Antibody Fv variants against a UPF0033 domain-containing protein

Target, a UPF0033 domain-containing protein from Bacillota: MEIDVRGLSCPIPVIRTKAAVEKGEKSLLIMGDTEVARENVAKYLKGAGFSIVDNGVENGVWCIKAEK

Starting Fv (H: heavy chain, L: light chain, target residues unprefixed, each chain numbered sequentially): VH: EVKLVESGGGLVQPGGSRKLSCAASGFTFSNYDMAWVRQAPGKGPEWVAFILDEGDNKYYADTVTGRFTISRENAKNTLYLEMSSLRSEDTAMYYCARVELLDDVGFVYDYWGQGTSVTVSS VL: DVVMTQTPLSLPVSLGDQASISCRSSQSLVDFLGYNLLHWYLQKPGQSPKLLIYKASTRASGVPDRFSGSGSGTDFTLKISRVEAEDLGVYFCSQTLYDLATFGGGTKLEIK

Structure prediction before any mutation:
Amino acid sequence: MEIDVRGLSCPIPVIRTKAAVEKGEKSLLIMGDTEVARENVAKYLKGAGFSIVDNGVENGVWCIKAEK
Amino acid sequence: EVKLVESGGGLVQPGGSRKLSCAASGFTFSNYDMAWVRQAPGKGPEWVAFILDEGDNKYYADTVTGRFTISRENAKNTLYLEMSSLRSEDTAMYYCARVELLDDVGFVYDYWGQGTSVTVSS
Amino acid sequence: DVVMTQTPLSLPVSLGDQASISCRSSQSLVDFLGYNLLHWYLQKPGQSPKLLIYKASTRASGVPDRFSGSGSGTDFTLKISRVEAEDLGVYFCSQTLYDLATFGGGTKLEIK
Repeated sequence: MEIDVRGLSCPIPVIRTKAAVEKGEKSLLIMGDTEVARENVAKYLKGAGFSIVDNGVENGVWCIKAEK
Repeated sequence: EVKLVESGGGLVQPGGSRKLSCAASGFTFSNYDMAWVRQAPGKGPEWVAFILDEGDNKYYADTVTGRFTISRENAKNTLYLEMSSLRSEDTAMYYCARVELLDDVGFVYDYWGQGTSVTVSS
Repeated sequence: DVVMTQTPLSLPVSLGDQASISCRSSQSLVDFLGYNLLHWYLQKPGQSPKLLIYKASTRASGVPDRFSGSGSGTDFTLKISRVEAEDLGVYFCSQTLYDLATFGGGTKLEIK
């Protein structure tokens, strides 16, 4: 599932990610544009039992790929 | 039956402190994110604090950041709000609210308690 | 910051009338999936708010079909097709796209 949280402030990126996880999604691609959101989303996903497959930044846009 | 019961309100002097409690029953408390939402007389509701089900992830409105602390004891089915450095603008009814996550990556506050009143006298 | 503006502030009606309440957002409430994250609550006298409508048009469980929501983007409407005494109170709109949440100032539905 792809989730776009660019332009959204803490804590909305985590809440969006949590909603997808609770829907039963096991493969996520999340993109955003603040470092606080990147850290918070990664922290949430690890606590929810996901493995972070990729976590990078390009041109001010971060992308996290996570799988369970 | 979902039930949320707030307590701990009352009259407080400016600069004072107060701790609110919310007793939850009728659902598996540890499975739900929770919030405190306040409502000043004659005004719309205003969220003040939000806590994820695991209890470690906490979020605050700008109007209360640094003064209020949300917490939960999942083993006791209880939500808390510690308030300090209270101001007259903190005068409101304080509601405990349950967060229902929507399938489409949103949420609502689907159950609210009856509220506990906090009055900060000037 | 998102500003939610409700009109009218007070709506006097007779029982059985149709009622229409407006909510306007300073920013679009459409999320990346195309959903409008605009919700409606009713607060009856002496009670806490209760959820009526979520995602602009979906009725919450147990809400009668005389309540309907519509609108998209920045302009939203709640309609009550035949007002009953139990419908009286203050209606609040709320958005959850940008924060945890912003509420409107309310519309009081009352008897003429």

All structures and binding changes below are computed predictions, not measurements.

1. After H:Leu52Met/L:Asp99Thr, the Fv is predicted to bind more tightly, and this variant becomes the running best. H:Met52 lies against target Lys18 as the leucine did, and L:Thr99, like the aspartate, only grazes Ile12. These unchanged contacts do not explain the gain, and neither edit can be credited alone.

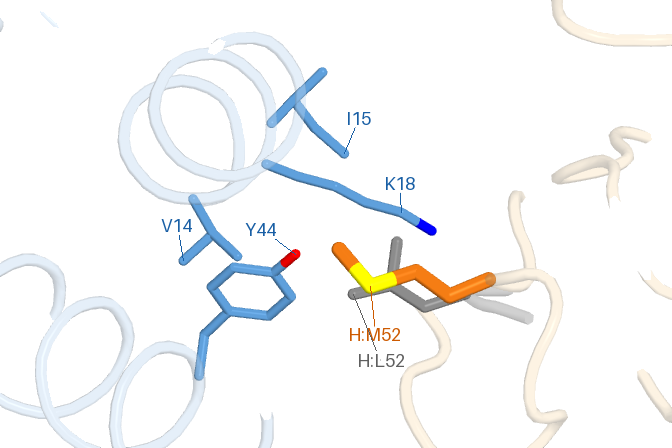
H:Leu52Met beside target Val14, Ile15, Lys18 and Tyr44, with the old side chain gray, the new one orange and target residues blue. Here and below, any dashes link polar atoms that lie close in one sampled model; a bond that most other predictions lack is treated as absent in the text.

2. With H:Asp53Gly/H:Tyr59Trp, the Fv is expected to bind about as before, so the running best stands. Glycine gives up a salt bridge to Lys18 but also removes a negative charge near Glu22. H:Trp59 covers Pro11 and Ile15, where tyrosine covered Cys10 and Pro11. Gains and losses may cancel.

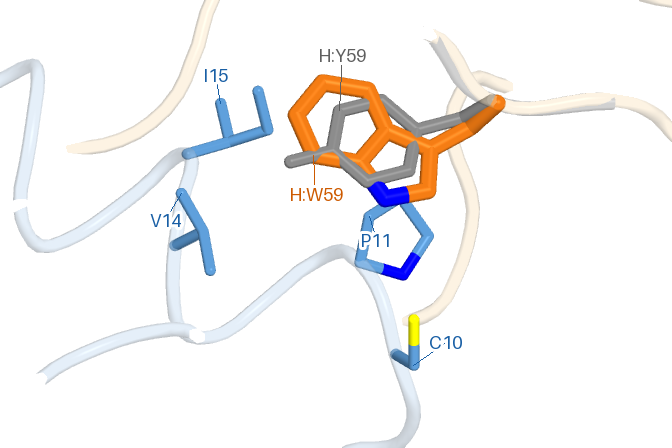
H:Tyr59Trp with target Cys10, Pro11, Val14 and Ile15.

3. The L:Phe32Tyr variant shows no clear gain or loss in predicted binding and is not kept. This CDR-L1 ring still rests on the target strand at Glu2, Ile3 and Asp4, and adds a hydrogen bond to the Glu2 backbone. That bond may only repay the cost of taking the hydroxyl out of water.

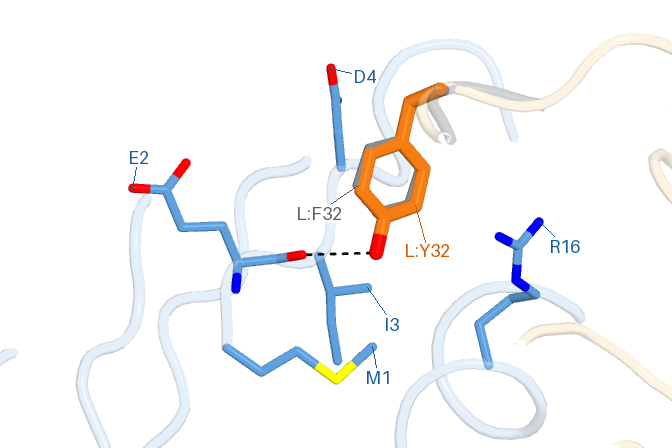
L:Phe32Tyr with target Met1 to Asp4 and Arg16.

4. In the computational screen, H:Asp33Ile/H:Gly106Leu is predicted to weaken binding greatly and is dropped. Isoleucine reduces the CDR-H1 salt bridge with Lys18 to a nonpolar contact. In CDR-H3, H:Gly106 brushed Arg16 and Ala19, whereas leucine finds no stable partner. Contacts also vanish between H:Leu101 and Glu22, L:Phe32 and Glu2, and L:Leu100 and Ile12. Lost charge pairing, a distorted loop or both could be responsible.

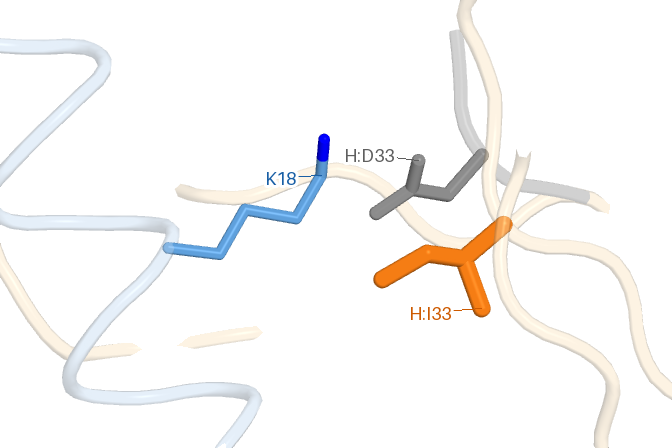
H:Asp33Ile with target Lys18.

5. After H:Asp33Asn/H:Phe50Leu, the Fv is predicted to bind far more loosely, and both edits are discarded. The complex cannot be modelled reliably, so the new contacts are unknown. Asparagine lacks the charge that paired H:Asp33 with Lys18, and leucine lacks the ring that met Ile15. Either loss could matter.

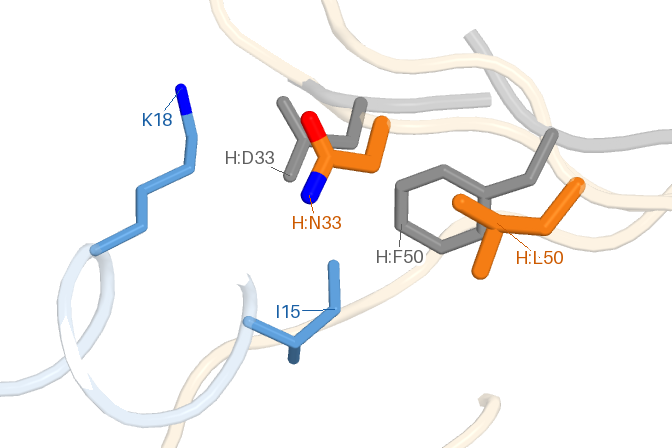
H:Asp33Asn/H:Phe50Leu with target Ile15 and Lys18.

6. Carrying L:Thr99Phe, the Fv is expected to bind less readily, so threonine stays. The larger CDR-L3 side chain only skims Ser9, Cys10 and Ile12, while H:Leu101 loses contact with Glu22. The ring seems to add bulk without finding a surface to bury itself against.

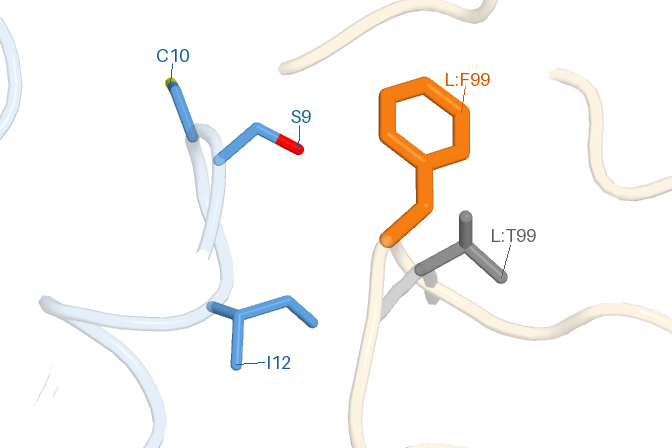
L:Thr99Phe with target Ser9, Cys10 and Ile12.

7. The H:Leu101Trp/H:Asp104Phe variant is about level with the running best in predicted binding and is not adopted. H:Trp101 keeps the leucine's contacts with Lys18 and Glu22, reaches Ile15 and Ala19, and makes a backbone hydrogen bond to Lys23. H:Phe104 meets Met1, Lys23 and Glu25, where aspartate had no lasting contact, and L:Leu100 gains Ile15. The broader footprint brings no evident benefit.

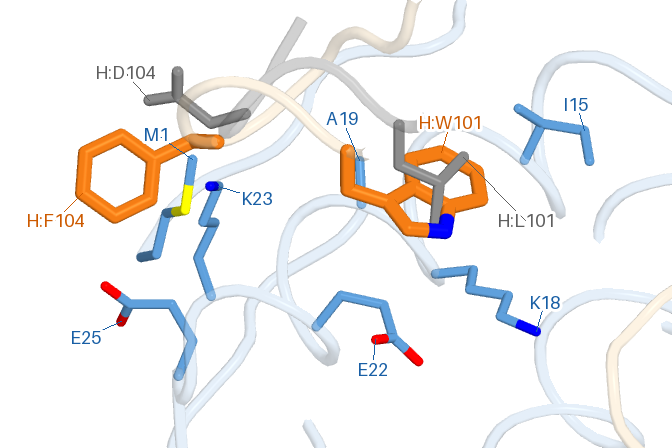
H:Leu101Trp/H:Asp104Phe with target Met1, Ile15, Lys18, Ala19, Glu22, Lys23 and Glu25.

8. L:Asp31Tyr/L:Leu97Phe is predicted to weaken binding and is dropped. L:Tyr31 leans on Arg16 but cannot form the aspartate's salt bridge. L:Phe97 turns glancing contacts into packing against Leu8 and Arg16, with a backbone hydrogen bond to the latter. H:Met52 also gains Ile15, and H:Val105 gains Ile3. The added packing may be worth less than the lost charge pair.

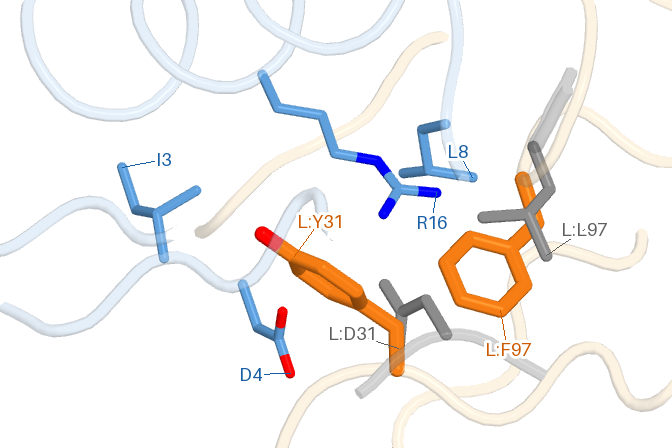
L:Asp31Tyr/L:Leu97Phe with target Ile3, Asp4, Leu8 and Arg16.

9. After H:Met52Asp/L:Thr99Met, predicted binding is much looser, and the running best is retained. The replaced methionine lay against Lys18 and the threonine grazed Ile12, but the new complex is too uncertain to assign contacts. An acid beside H:Asp53 might crowd negative charge into CDR-H2, although the light-chain edit could also contribute.

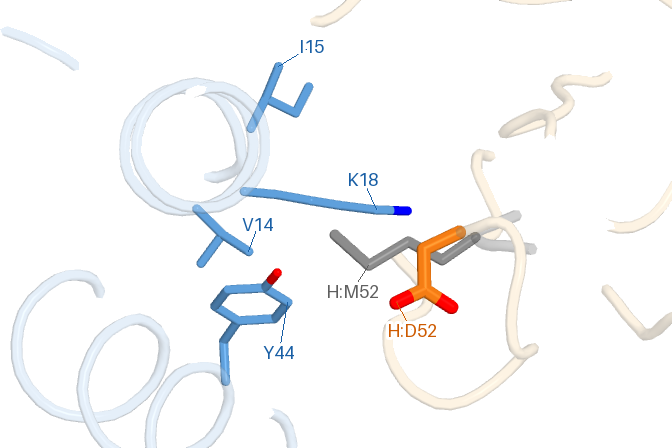
H:Met52Asp with target Val14, Ile15, Lys18 and Tyr44.

10. With H:Phe50Tyr/L:Phe32Tyr, the Fv is expected to bind more readily and becomes the running best. H:Tyr50 keeps a ring against Ile15. L:Tyr32 stays on Ile3 and Asp4 and trades packing against Glu2 for a hydrogen bond to its backbone. H:Asp104 gains a backbone hydrogen bond to Arg16. Because L:Phe32Tyr alone is neutral in variant 3, the gain probably depends on H:Tyr50, by itself or in combination.

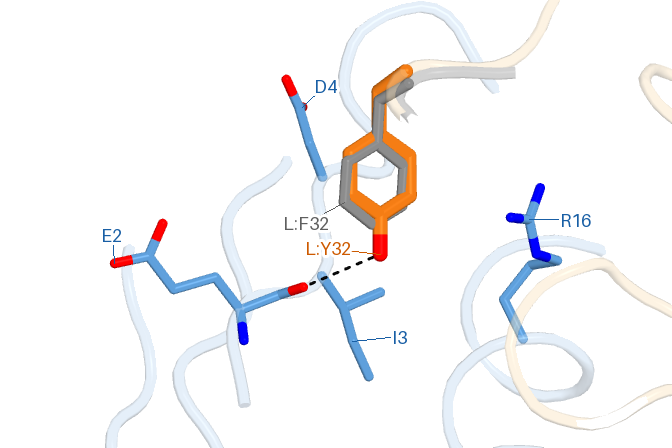
L:Phe32Tyr with target Glu2, Ile3, Asp4 and Arg16.

11. The H:Asp104Leu/L:Tyr98Met variant is predicted to bind worse and is set aside. H:Leu104 keeps contact with Met1 and adds Ala20 and Lys23, but loses the backbone hydrogen bond to Arg16. L:Met98 only brushes Leu8 and Ile12, whereas the tyrosine sat against Leu8, and H:Leu101 leaves Ala19. A poorer fit at either Arg16 or Leu8 could explain the decline.

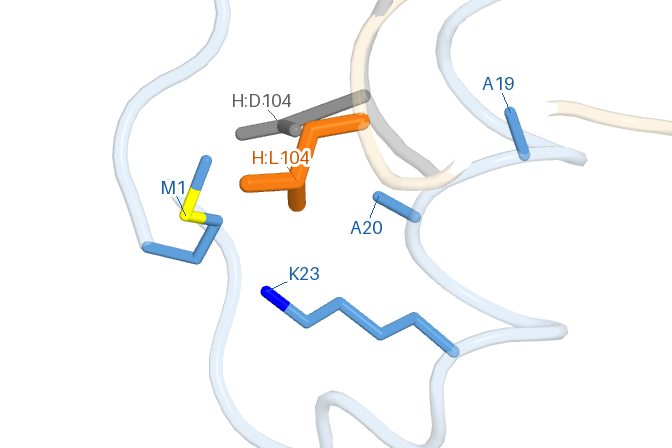
H:Asp104Leu with target Met1, Ala19, Ala20 and Lys23.

12. In the screen, H:Leu101Pro/L:Tyr98Ser is predicted to weaken binding and is not kept. Proline loses the leucine's hold on Lys18 and Ala19, and the small serine scarcely reaches Leu8 or Ile12. H:Asp104 releases Met1 and Arg16, while H:Asp103 exchanges packing against Lys23 for a backbone hydrogen bond. Arg16 instead meets H:Val105 and the L:Leu97 backbone. This rearrangement apparently fails to replace the lost nonpolar contacts.

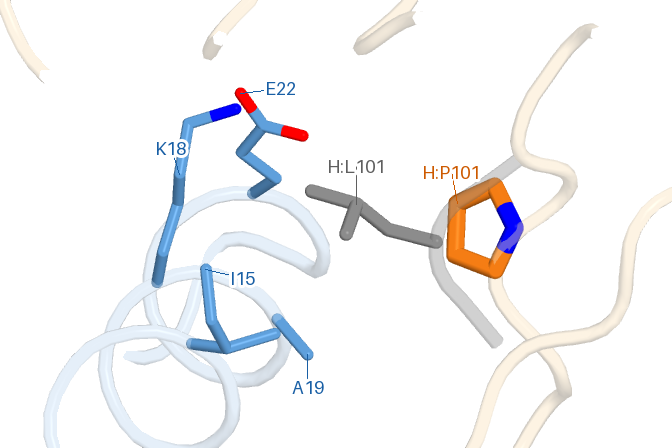
H:Leu101Pro with target Ile15, Lys18, Ala19 and Glu22.

13. After H:Tyr59Phe/L:Leu100Phe, the Fv is predicted to bind far more loosely, and the pair is rejected. H:Phe59 keeps Cys10 and Pro11 and adds Val14, while L:Phe100 keeps Pro11 and Ile12 and adds Ile15. H:Asp104 loses Met1 and Arg16, and H:Val105 takes up packing and backbone bonding with Arg16. The contacts do not account for so large a drop.

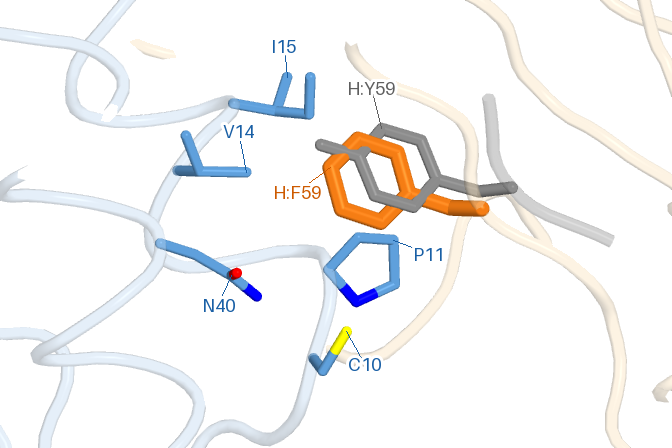
H:Tyr59Phe with target Cys10, Pro11, Val14, Ile15 and Asn40.

14. With H:Val105Gly, the Fv is expected to bind more readily, giving a new running best. The valine only grazed Arg16, and glycine lightly touches Arg16 and Ala19, while H:Asp104 loses contact with Met1. Direct contacts offer little explanation, but glycine's small size and backbone freedom may let CDR-H3 settle more easily against the target helix.

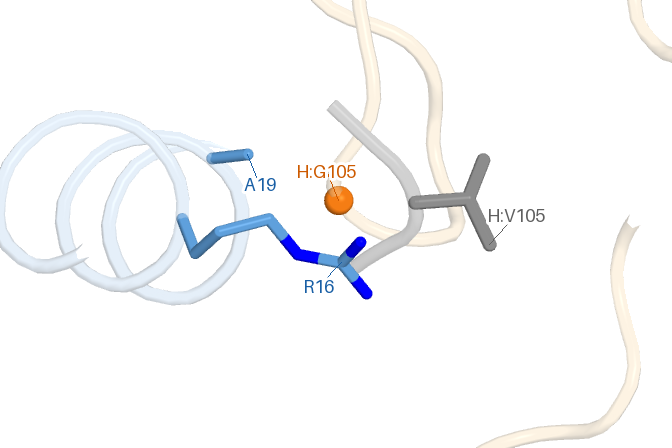
H:Val105Gly with target Arg16 and Ala19.

15. The L:Tyr32Phe variant leaves predicted binding about the same, so tyrosine stays. Phenylalanine loses both the packing and the hydrogen bond at Glu2 but still covers Ile3, Asp4 and Arg16. As in variant 3, the hydroxyl appears to contribute little.

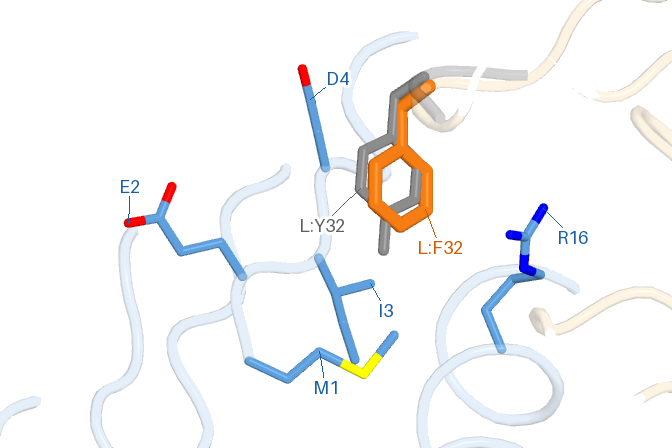
L:Tyr32Phe with target Met1 to Asp4 and Arg16.

16. L:Tyr32Gly/L:Leu33Asp is computed to weaken binding sharply and is dropped. Glycine gives up the ring's contacts along the strand, leaving only slight contact with Asp4 and Arg16. L:Asp33 forms a salt bridge with Arg16, which the leucine merely brushed, but H:Asp104 loses its backbone bond to that arginine. The new charge pair seems unable to make up for the missing ring.

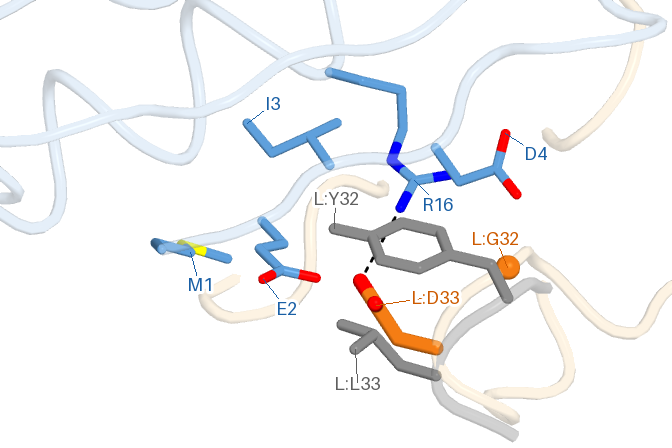
L:Tyr32Gly/L:Leu33Asp with target Met1 to Asp4 and Arg16.

17. After L:Asp31Ser/L:Tyr32Thr, modelled binding is far looser, and neither edit is kept. Serine loses the salt bridge to Arg16 and finds no other stable contact. Threonine hydrogen-bonds to Arg16 but leaves Glu2, Ile3 and Asp4. H:Leu101 also parts from Ala19, H:Asp104 from Arg16, and L:Leu97 from Leu8. Removing both the charge and the ring from CDR-L1 appears to unsettle the wider interface.

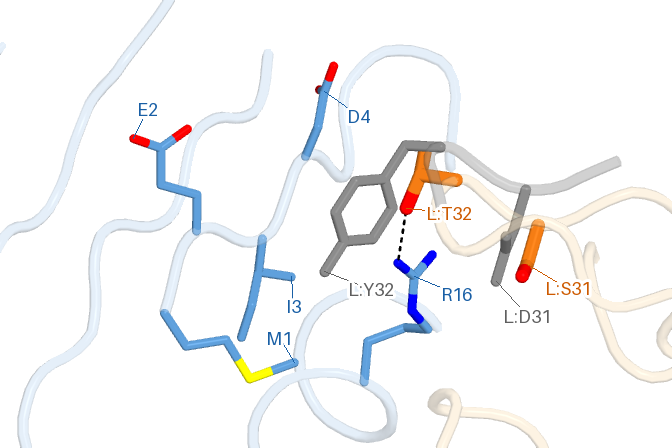
L:Asp31Ser/L:Tyr32Thr with target Met1 to Asp4 and Arg16.

18. Carrying H:Gly106Arg, the Fv is expected to bind much less readily, so glycine stays. The glycine had no persistent target contact, whereas arginine brings a positive charge near Arg16. That target residue loses its bond to the H:Asp104 backbone and its packing with L:Asp31, and H:Leu101 loses Ala19. Repulsion is plausible, though variant 4, which includes an uncharged leucine here, leaves open that bulk or lost flexibility also matters.

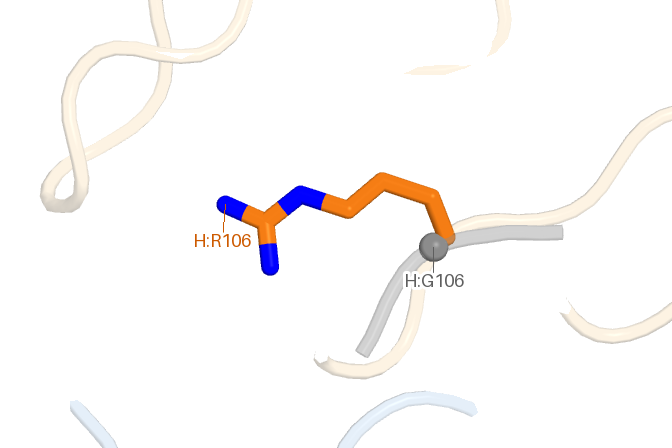
H:Gly106Arg, with no target residue near enough to be drawn.

The overall best is variant 14, which carries H:Phe50Tyr/H:Leu52Met/H:Val105Gly/L:Phe32Tyr/L:Asp99Thr. It is predicted to bind far better than the starting Fv, and its interface is modelled with confidence.

Final Fv: VH: EVKLVESGGGLVQPGGSRKLSCAASGFTFSNYDMAWVRQAPGKGPEWVAYIMDEGDNKYYADTVTGRFTISRENAKNTLYLEMSSLRSEDTAMYYCARVELLDDGGFVYDYWGQGTSVTVSS VL: DVVMTQTPLSLPVSLGDQASISCRSSQSLVDYLGYNLLHWYLQKPGQSPKLLIYKASTRASGVPDRFSGSGSGTDFTLKISRVEAEDLGVYFCSQTLYTLATFGGGTKLEIK

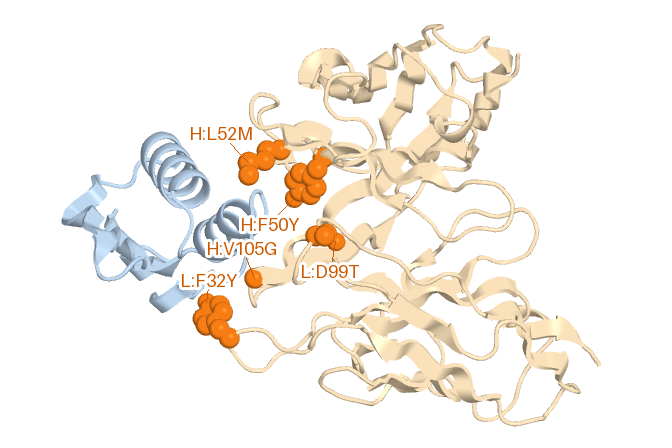
The whole final complex, with the target pale blue, the Fv pale orange and side chains that differ from the start as orange spheres.

The predictions favor a binder that meets the basic residues of the target helix with acids: H:Asp33 at Lys18 and L:Asp31 at Arg16. Every variant lacking either has weaker predicted binding, although each also carries a second edit. H:Asp53, which pairs with Lys18 but sits near Glu22, looks more dispensable.

Around these charges, the predictions favor aromatic and aliphatic cover. Position L:32 appears to need a ring over Ile3 and Asp4, with tyrosine and phenylalanine about equal. The preferred design also places H:Tyr50 on Ile15, H:Tyr59 on Cys10 and Pro11, L:Leu97 and L:Tyr98 on Leu8, and L:Leu100 on Pro11 and Ile12. H:Met52 lies against Lys18 and Tyr44, and H:Leu101 against Lys18 and Ala19. Glycine is favored at H:105 and H:106, next to the backbone hydrogen bond from H:Asp104 to Arg16.

The predictions argue against positive charge near Arg16, large side chains at H:106 or L:99, and small ones at L:32. They also give no support to enlarging side chains simply to touch more of the target, since variants 7, 8 and 13 all add packing without improving predicted binding.